# Substitution by substitution: a nanobody against an arthropod DUF2246 domain containing protein

The target is a DUF2246 domain containing protein from Arthropoda (possibly one domain of it): MPNPQSFIEEQQENLHCEAHECPLLLVKDFQELFPHSNVNLANGLTVLTITHKTENDMSVWSKEVNLEREKLLEKFVSTAQRMCVYLKETQRMCVYLKESGYWADFVDPSSGRPYYGDYTPATFFETDDRYRRFGFEIEDLGCCKVVSHKRWGTNAFVGALFTNATHNSDVVQRLVITLDD

The starting binder is a nanobody, with each chain numbered sequentially as shown: DVQLVESGGGLVQAGGSLRVSCAASGRIFGVLAMGWFRQAPGKEREFVAAINLITDKTYYADSVKGRFTISRDSAKNTVYLQMNSLKPEDTAVYYCAAAEWLRRDGRMLTSDVAYWGQGTQVTVSS

Co-folded model of the target and the binder:
Amino acid sequence: MPNPQSFIEEQQENLHCEAHECPLLLVKDFQELFPHSNVNLANGLTVLTITHKTENDMSVWSKEVNLEREKLLEKFVSTAQRMCVYLKETQRMCVYLKESGYWADFVDPSSGRPYYGDYTPATFFETDDRYRRFGFEIEDLGCCKVVSHKRWGTNAFVGALFTNATHNSDVVQRLVITLDD
Amino acid sequence: DVQLVESGGGLVQAGGSLRVSCAASGRIFGVLAMGWFRQAPGKEREFVAAINLITDKTYYADSVKGRFTISRDSAKNTVYLQMNSLKPEDTAVYYCAAAEWLRRDGRMLTSDVAYWGQGTQVTVSS
């Protein structure tokens, strides 16, 4: 008998978000990517990975893969912009602490460069080997590299967001829970 | 402190349509989800719909799926509920709700709601 109050929408596992404390070795690399941030990233850097499950296998070159990649790029940018607004503005509303919001920026996966920050020669492409430190594998196909997700393999599109908010803080964990479907 | 102001309620005939709006103001940047609940006389407040303000993914109670659509204005802090094919059992006070996070399945519980609006009456005549 159907329950008239049952309304749990079936979740499609199409989006996965993880927060990682950036390894100290990599903090210097990412400081080169964001040299004009107003914060010292050596005091703590969180990397938020945002992965979409793709309908097409991203290890294959085709017009369909390119179109899906472009769609997911636009979706990632929109999502990451909203996440940055949340991180930058939430703390400013705390009357008793009188603290600034957090710093946040993300990397455009297609260019490998900061979205808000100034141009840098440093890059972080979506197939960068450093994704191995954030729970991904990188498969070398000879002609090219492709990211592999622990659940979705090469049917994945990943982007990265960076913040000085601590990875296990309430502010970050609320984002992780809200994004992860 | 977040303030939620509903508008657009009213009287409509069965089979008709109505759109309600919720404008959010104040310290809204900590709000990651908004949604709608409703309460008919003598009944508990029940979940109707929610929208994830980061991803725009939407969620609905089974009783309203296919008839109701939640949406947001990308440039405003306003959430809408378009209610089509209205039935007399949809008669209720509709409350805007805001939460600081959203469950994976999209279900907002009343205990998850950080801020409530004052409500807007929707009456569907037979």
């Amino acid at each position: 008998m159907p329950n008239p109050q049952s309304f749990i929408e079936e979740q499609q596992e199409n989006l996965h978000c993880e927060a990682h404390e950036c390894p100290l070795l990599l903090v210097k690399d990412f400081q080169e990517l964001f040299p004009h941030s107003n914060v010292n990233l050596a005091n703590g850097l969180t990397v938020l990975t945002i992965t979409h499950k793709t309908e097409n296998d991203m290890s294959v070159w085709s017009k369909e893969v390119n179109l899906e990649r472009e769609k997911l790029l636009e979706k990632f940018v929109s999502t990451a912009q909203r996440m940055c607004v949340y991180l930058k503005e939430t703390q400013r509303m705390c009357v008793y602490l009188k603290e600034s919001g957090y710093w946040a920026d993300f990397v455009d996966p297609s260019s490998g460069r900061p979205y808000y920050g100034d141009y840098t020669p440093a890059t972080f492409f979506e197939t960068d080997d450093r994704y191995r430190r954030f729970g991904f594998e990188i498969e070398d196909l000879g002609c090219c590299k492709v990211v592999s997700h622990k659940r979705w393999g090469t049917n994945a599109f990943v982007g990265a967001l960076f913040t000085n908010a601590t990875h296990n803080s309430d502010v970050v964990q609320r984002l992780v829970i809200t994004l992860d479907d | 402190d977040v303030q939620l102001v509903e508008s657009g309620g009213g009287l409509v005939q069965a089979g008709g349509s109505l759109r309600v709006s919720c404008a959010a103001s104040g310290r809204i940047f900590g709000v990651l989800a908004m949604g709608w609940f409703r309460q008919a006389p003598g009944k508990e407040r029940e979940f109707v719909a929610a929208i994830n303000l980061i991803t725009d993914k939407t969620y609905y109670a089974d009783s309203v799926k296919g008839r109701f659509t939640i949406s947001r204005d990308s440039a405003k802090n306003t959430v809408y509920l378009q209610m089509n094919s209205l039935k007399p059992e949809d008669t209720a006070v509709y409350y805007c709700a805001a939460a600081e996070w959203l469950r994976r399945d999209g279900r907002m519980l009343t205990s998850d709601v950080a801020y409530w609006g004052q409500g807007t009456q929707v009456t569907v005549s037979s």

Nothing here was observed at the bench: the structures and the changes in binding are all a computational model's predictions.

## Tryptophan 101 to leucine, with aspartate 105 to serine

Both substitutions fell in CDR3. The binder's Trp101 lay against Arg174 and Ile177 of the target, while its Asp105 only grazed the target's Ile8 and Glu9.

If the binder took on this pair, its engagement with the target was predicted to be enhanced, so both changes were kept. Leu101 covered the same two target residues, and Ser105 made no steady contact. The modelled pose also shifted: the binder's Arg27 gained a salt bridge with the target's Glu89, while Phe29 lost its contact with Val85. The new salt bridge may have helped, but this step can't separate the two substitutions.

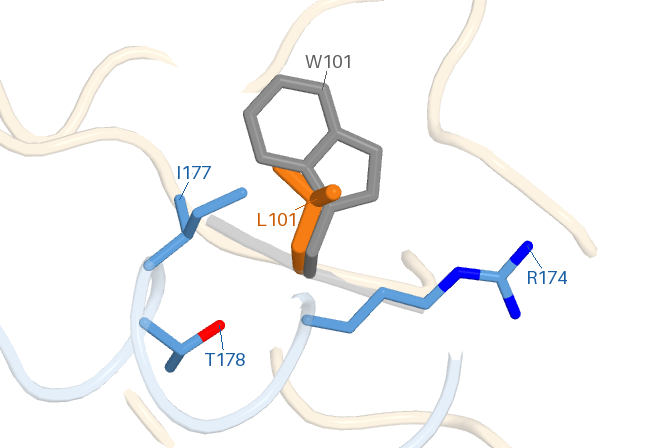
Close-up of tryptophan 101 to leucine, with the old side chain in gray, the new one in orange, and the target's Arg174, Ile177 and Thr178 in blue. Dashes in these pictures mark polar contacts in a single prediction; the text counts only contacts that most of the models share.

## Phenylalanine 29 to serine, with isoleucine 54 to tyrosine

Phe29, in CDR1, rested on the target's Glu89. Ile54, in CDR2, made a backbone hydrogen bond to the target's Arg82 and lay against Arg82, Leu175 and Leu179.

Introducing this pair into the binder was predicted to decrease its affinity for the target by a large margin, and the running best stayed as it was. The model couldn't place the variant reliably, so there are no new contacts to describe. Serine is smaller and more polar than phenylalanine, and tyrosine is bulkier than isoleucine. Either change could plausibly have done the damage.

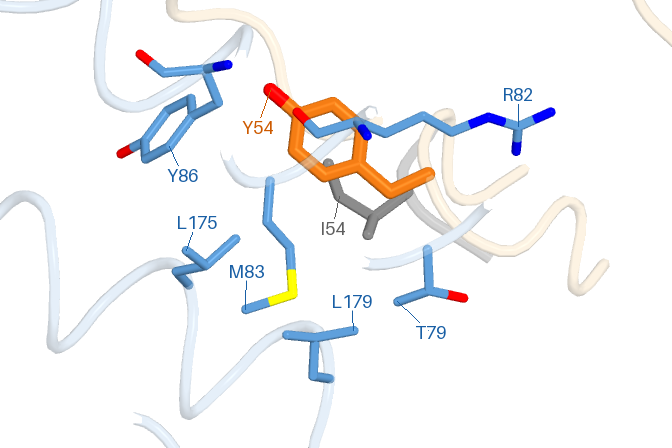
Close-up of isoleucine 54 to tyrosine, laid onto the earlier design's pose, with the target's Thr79, Arg82, Met83, Tyr86, Leu175 and Leu179.

## Glycine 30 to tyrosine

Gly30 sits in CDR1, where it had only slight contact with the target's Tyr86.

Our model estimated that glycine 30 to tyrosine diminished binding, and the substitution was dropped. Tyr30 did find a surface, resting on the target's Thr90, and the binder's Lys57 gained contact with Asp181. But the pose moved and the salt bridge between the binder's Arg27 and the target's Glu89 disappeared. The likely reason is that the bulky ring's new contact did not make up for that loss.

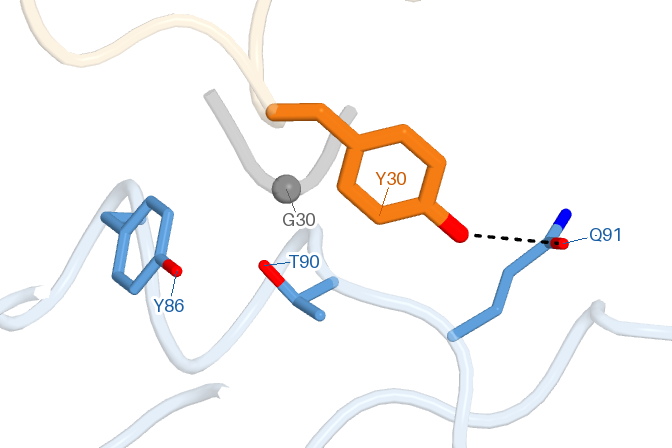
Close-up of glycine 30 to tyrosine, with the target's Tyr86, Thr90 and Gln91.

## Threonine 55 to glycine

Thr55, in CDR2, touched the target's Leu15, Arg82 and Leu179 only lightly.

The binder bearing threonine 55 to glycine was predicted to underperform the running best by a wide margin, and it was not kept. No trustworthy placement emerged for it. Light contacts alone hardly account for so large a drop. Glycine also makes a backbone more flexible, so a less settled CDR2 loop is a reasonable guess.

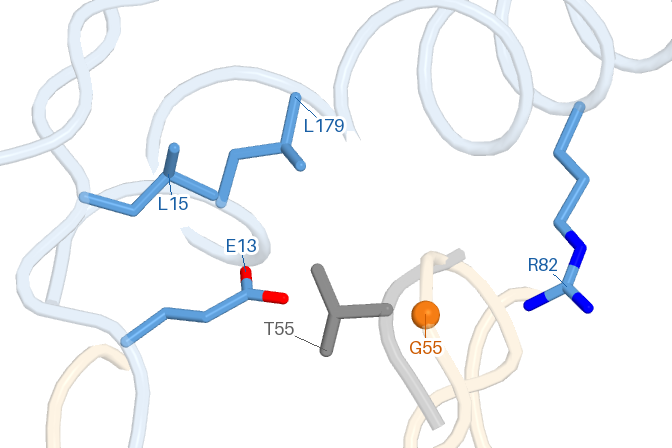
Close-up of threonine 55 to glycine, laid onto the earlier design's pose, with the target's Glu13, Leu15, Arg82 and Leu179.

## Glutamate 100 to histidine

Glu100, in CDR3, lay against the target's Arg174 and formed a salt bridge with it.

If the binder took on glutamate 100 to histidine, its engagement with the target was predicted to be enhanced, and the histidine joined the running best. His100 still rested on Arg174, though without the salt bridge. Elsewhere, the binder's Phe29 reached the target's Gln91, and Arg104 formed a salt bridge with Glu13. Those gains may have outweighed the lost one, though the contacts don't settle the matter.

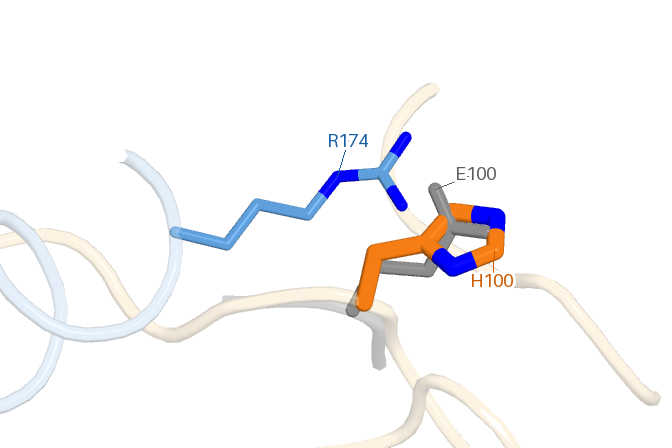
Close-up of glutamate 100 to histidine, with the target's Arg174.

## Leucine 32 to phenylalanine

Leu32, in CDR1, was in contact with four target residues: Tyr86, Arg174, Leu175 and Thr178.

Introducing leucine 32 to phenylalanine was predicted to decrease the binder's affinity for the target severely, and the running best was unchanged. The variant had no dependable modelled position. Both side chains are hydrophobic, so size is the likelier problem: the larger aromatic ring may not fit where leucine did.

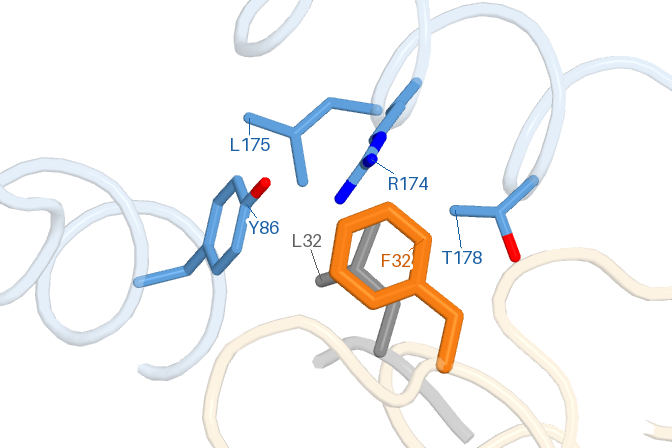
Close-up of leucine 32 to phenylalanine, with the target's Tyr86, Arg174, Leu175 and Thr178.

## Glycine 30 to arginine, with leucine 53 to arginine

Gly30 made slight contact with the target's Tyr86 and Thr90. Leu53, in CDR2, made slight contact with the target's Arg82.

Our model estimated that this pair diminished binding greatly, and neither substitution was carried forward. The complex could not be modelled with any confidence. An arginine at 53 would put positive charge near the target's own Arg82, so repulsion may have contributed, but the two changes were not tested apart.

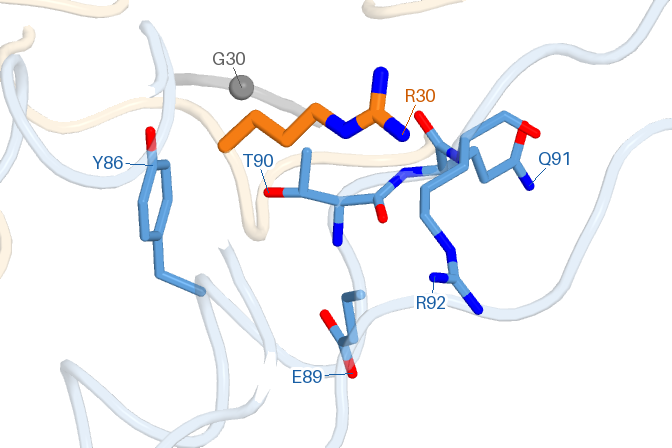
Close-up of glycine 30 to arginine, laid onto the earlier design's pose, with the target's Tyr86, Glu89, Thr90, Gln91 and Arg92.

## Arginine 104 to leucine

Arg104, in CDR3, formed salt bridges with the target's Glu13 and Asp180 and lay against Asp181.

The binder bearing arginine 104 to leucine was predicted to fall far short of the running best, and the arginine stayed. The variant's position was too uncertain to read contacts from. Leucine carries no charge, so it cannot form salt bridges with this acidic patch, which probably explains much of the loss.

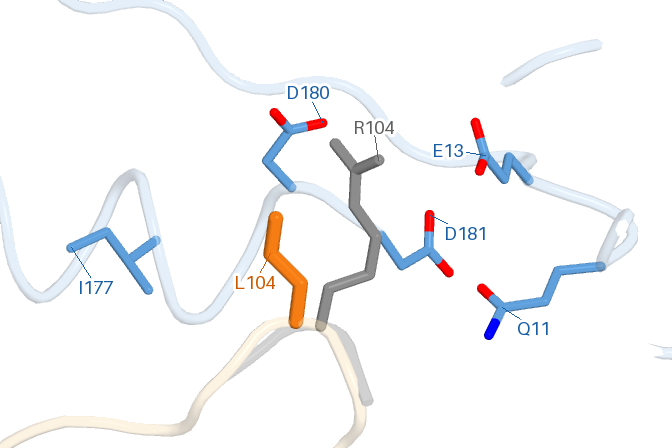
Close-up of arginine 104 to leucine, laid onto the earlier design's pose, with the target's Gln11, Glu13, Ile177, Asp180 and Asp181.

## Leucine 101 to asparagine

Leu101 was resting on the target's Arg174 and Ile177.

If the binder took on leucine 101 to asparagine, its engagement with the target was predicted to be badly impaired, so leucine was retained. Asn101 kept its contact with Arg174 but lost Ile177, and the neighbouring Leu102 lost its backbone hydrogen bond to the target's Thr178. A polar side chain is probably a poor partner for Ile177.

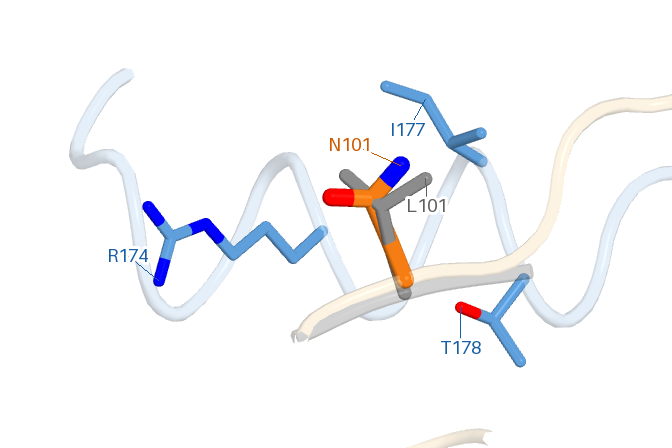
Close-up of leucine 101 to asparagine, with the target's Arg174, Ile177 and Thr178.

## Leucine 101 to tryptophan

This substitution restored the starting residue at 101, now with His100 and Ser105 nearby. Leu101 still contacted the target's Arg174 and Ile177.

Introducing leucine 101 to tryptophan was predicted to decrease the binder's affinity for the target, and the running best kept its leucine. Trp101 met the same two target residues, but the pose shifted. The binder's Arg27 lost its salt bridge with Glu89, and Phe29 lost Gln91. The bulkier ring may have cost the interface contacts made elsewhere.

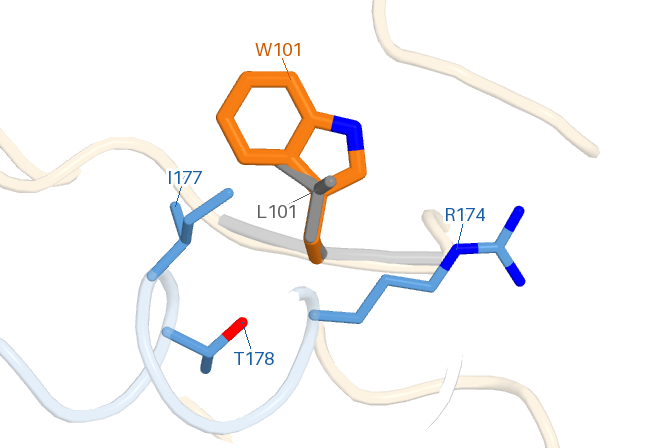
Close-up of leucine 101 to tryptophan, with the target's Arg174, Ile177 and Thr178.

## Leucine 53 to proline

Leu53 had only a slight contact with the target's Arg82.

Our model estimated that leucine 53 to proline diminished binding drastically, and the substitution was rejected. No reliable arrangement of the complex came out. So small a contact doesn't explain the size of the fall. Proline restricts the backbone, so a disturbed CDR2 loop is the more likely cause.

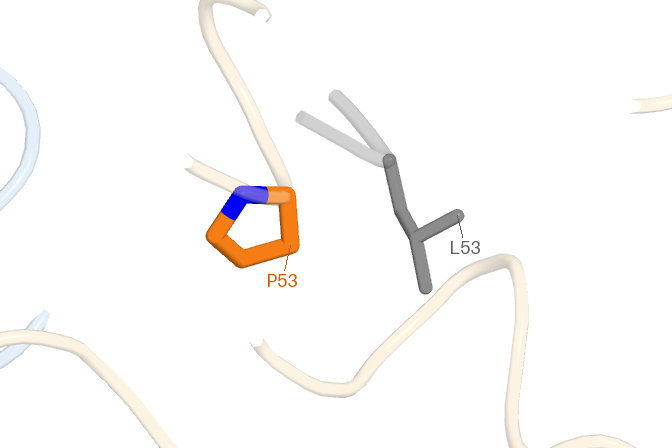
Close-up of leucine 53 to proline, where no target residue is close enough to be drawn.

## Leucine 101 to isoleucine

Leu101 again started from its contacts with the target's Arg174 and Ile177.

The binder bearing leucine 101 to isoleucine was predicted to underperform the running best, and it was set aside. Ile101 kept Arg174 but not Ile177, and the binder's Arg104 lost its salt bridge with Glu13. Isoleucine is as hydrophobic and as large as leucine, so the difference probably lies in its branching.

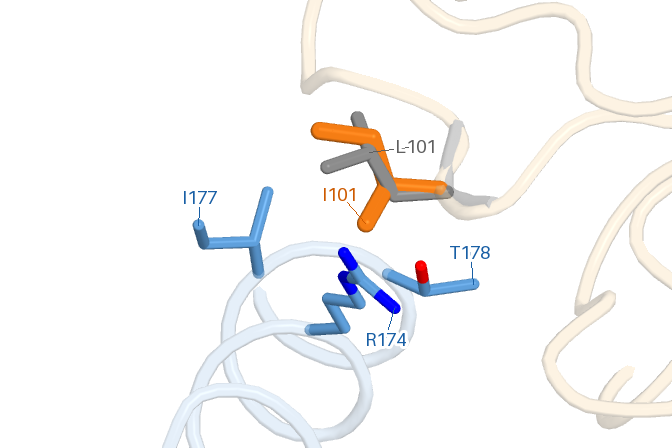
Close-up of leucine 101 to isoleucine, with the old binder laid onto the new pose and the target's Arg174, Ile177 and Thr178.

## Glycine 30 to isoleucine

Gly30 lightly touched the target's Tyr86 and Thr90.

If the binder took on glycine 30 to isoleucine, its engagement with the target was predicted to be enhanced, and the isoleucine was carried forward. Ile30 made light contact with Tyr86, Glu89 and Thr90. As the pose shifted, the binder's Phe29 gained Val85 but lost Gln91, and Ile54 lost Met83 and Leu175. A modest hydrophobic side chain may suit this spot, but the contact changes are mixed and don't clearly explain the gain.

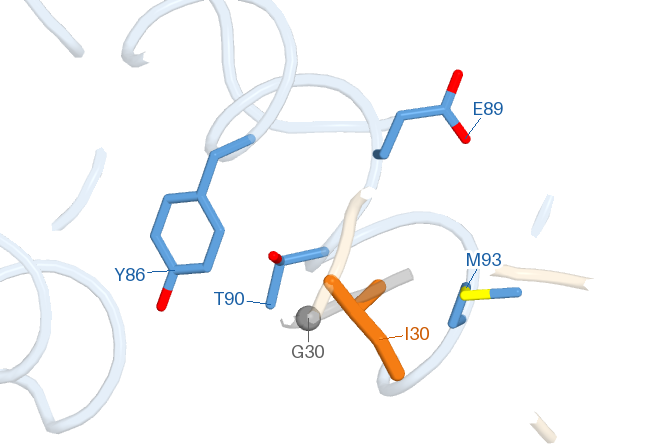
Close-up of glycine 30 to isoleucine, with the target's Tyr86, Glu89, Thr90 and Met93.

## Valine 31 to threonine

Val31, in CDR1, had no steady contact with the target.

Introducing valine 31 to threonine was predicted to leave the binder's affinity for the target about unchanged, and valine stayed in the running best. Thr31 made no steady contact either, which fits the flat result.

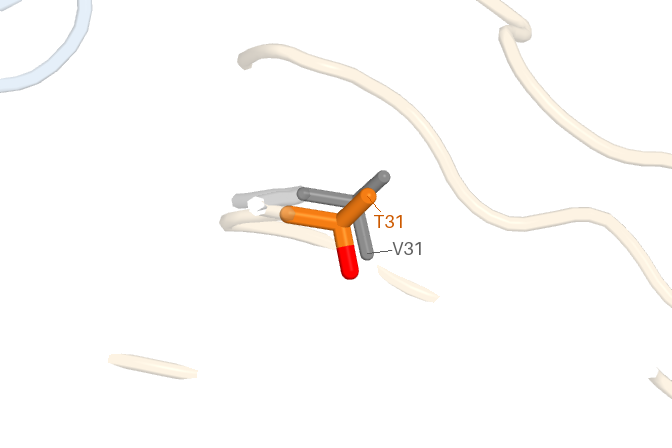
Close-up of valine 31 to threonine, where no target residue is close enough to be drawn.

## Isoleucine 54 to threonine

Ile54 made its backbone hydrogen bond to the target's Arg82 and rested on Arg82 and Leu179.

Our model estimated that isoleucine 54 to threonine diminished binding by a large amount, and isoleucine was kept. The variant could not be placed with confidence. Threonine is smaller and more polar, so it probably covers Leu179 less well.

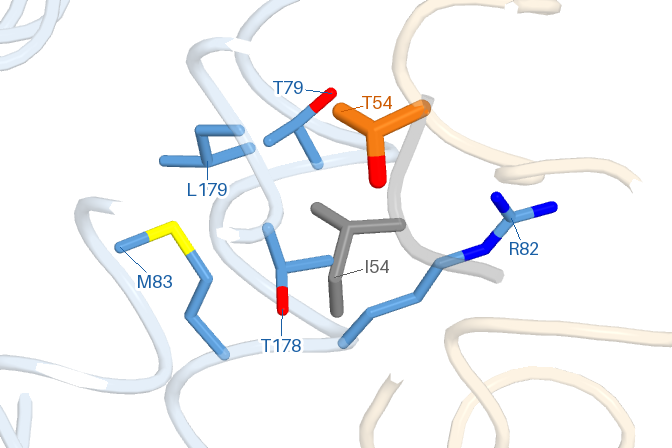
Close-up of isoleucine 54 to threonine, with the target's Thr79, Arg82, Met83, Thr178 and Leu179.

## Leucine 53 to tryptophan, with tyrosine 59 to lysine

In the running best, Leu53 made a backbone hydrogen bond to the target's Arg82. Tyr59, also in CDR2, had no steady contact.

The binder bearing this pair was predicted to perform about like the running best, and neither substitution was adopted. Trp53 kept only a faint contact with Arg82, Lys59 made none that lasted, and the binder's Ile54 gained Leu175. That gain may have offset the lost hydrogen bond.

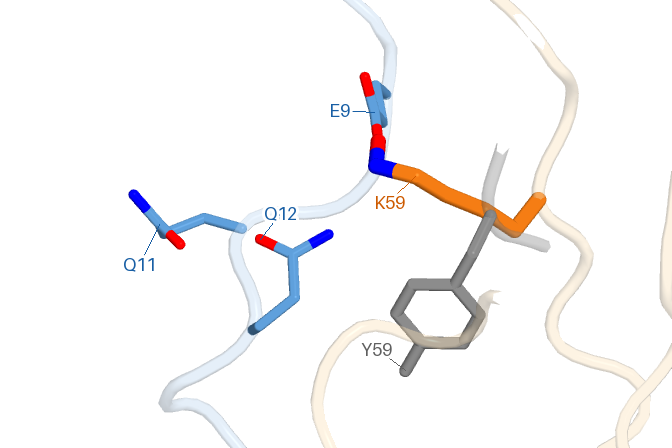
Close-up of tyrosine 59 to lysine, with the target's Glu9, Gln11 and Gln12.

## Isoleucine 54 to glutamate

Ile54 held the same contacts as before, with the target's Arg82 and Leu179.

If the binder took on isoleucine 54 to glutamate, its engagement with the target was predicted to be severely impaired, and the substitution was discarded. Again, no dependable pose was found. A negative charge might seem welcome near Arg82, but it is a poor match for Leu179, which may be what counted.

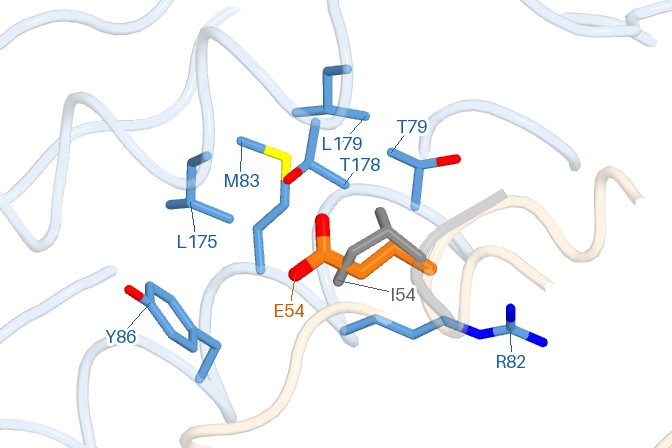
Close-up of isoleucine 54 to glutamate, laid onto the earlier design's pose, with the target's Thr79, Arg82, Met83, Tyr86, Leu175, Thr178 and Leu179.

## Threonine 55 to serine

Thr55 had light contacts with the target's Leu15, Arg82 and Leu179.

Introducing threonine 55 to serine was predicted to leave the binder's affinity for the target about the same, and threonine remained. Ser55 lost even those light contacts, which suggests that they contributed little.

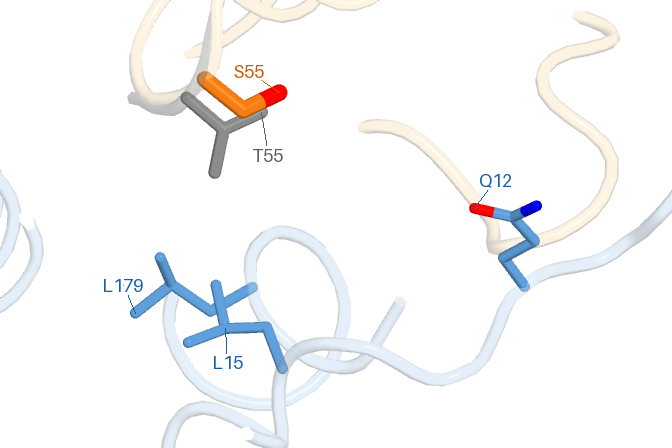
Close-up of threonine 55 to serine, with the target's Gln12, Leu15 and Leu179.

## The best design

The overall best was the running best reached with glycine 30 to isoleucine. It also carries histidine 100, leucine 101 and serine 105, and it was predicted to bind far better than the starting design: DVQLVESGGGLVQAGGSLRVSCAASGRIFIVLAMGWFRQAPGKEREFVAAINLITDKTYYADSVKGRFTISRDSAKNTVYLQMNSLKPEDTAVYYCAAAHLLRRSGRMLTSDVAYWGQGTQVTVSS

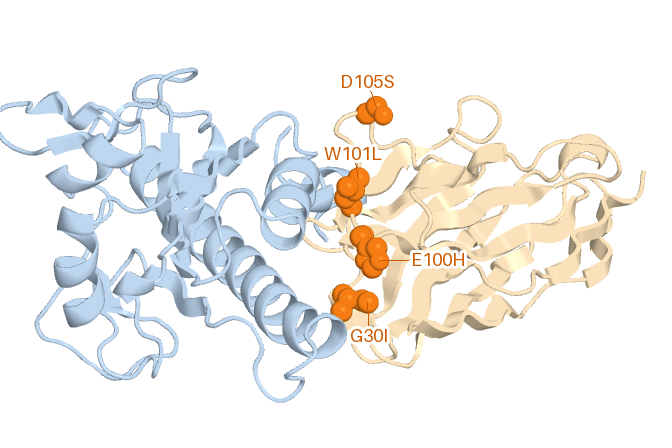
The whole final complex, with the target in pale blue, the binder in pale orange, and the side chains that differ from the start shown as orange spheres.

## What this target wants from a binder

The predictions favor a hydrophobic core flanked by charge. In the core, position 32 wants leucine rather than phenylalanine, and position 54 wants isoleucine rather than threonine or glutamate. Tyrosine at 54 was tried only alongside the loss of Phe29, so its own effect is unknown. Position 101 favors leucine over tryptophan, isoleucine and, most clearly, asparagine.

Around that core, position 104 needs arginine's positive charge to face the target's acidic residues; leucine there was very costly. Asp56 and Lys57 of the binder are modelled in salt bridges with the target's Arg82 and Asp181, and Asn52 in a hydrogen bond to the backbone of Thr178. None of these three was varied, so they are best left alone. An apparent charge match isn't always best, though: at position 100, histidine was favored over glutamate despite facing Arg174.

Position 30 favors isoleucine over glycine, and glycine over tyrosine. In CDR2, avoid glycine at 55, where threonine and serine did equally well, and proline at 53. Arginines at 30 and 53 together also look unwise, though which one does the harm is unresolved. Position 31 tolerates valine or threonine, and the paired change at 53 and 59 was neutral overall. The separate effect of serine 105 remains unknown.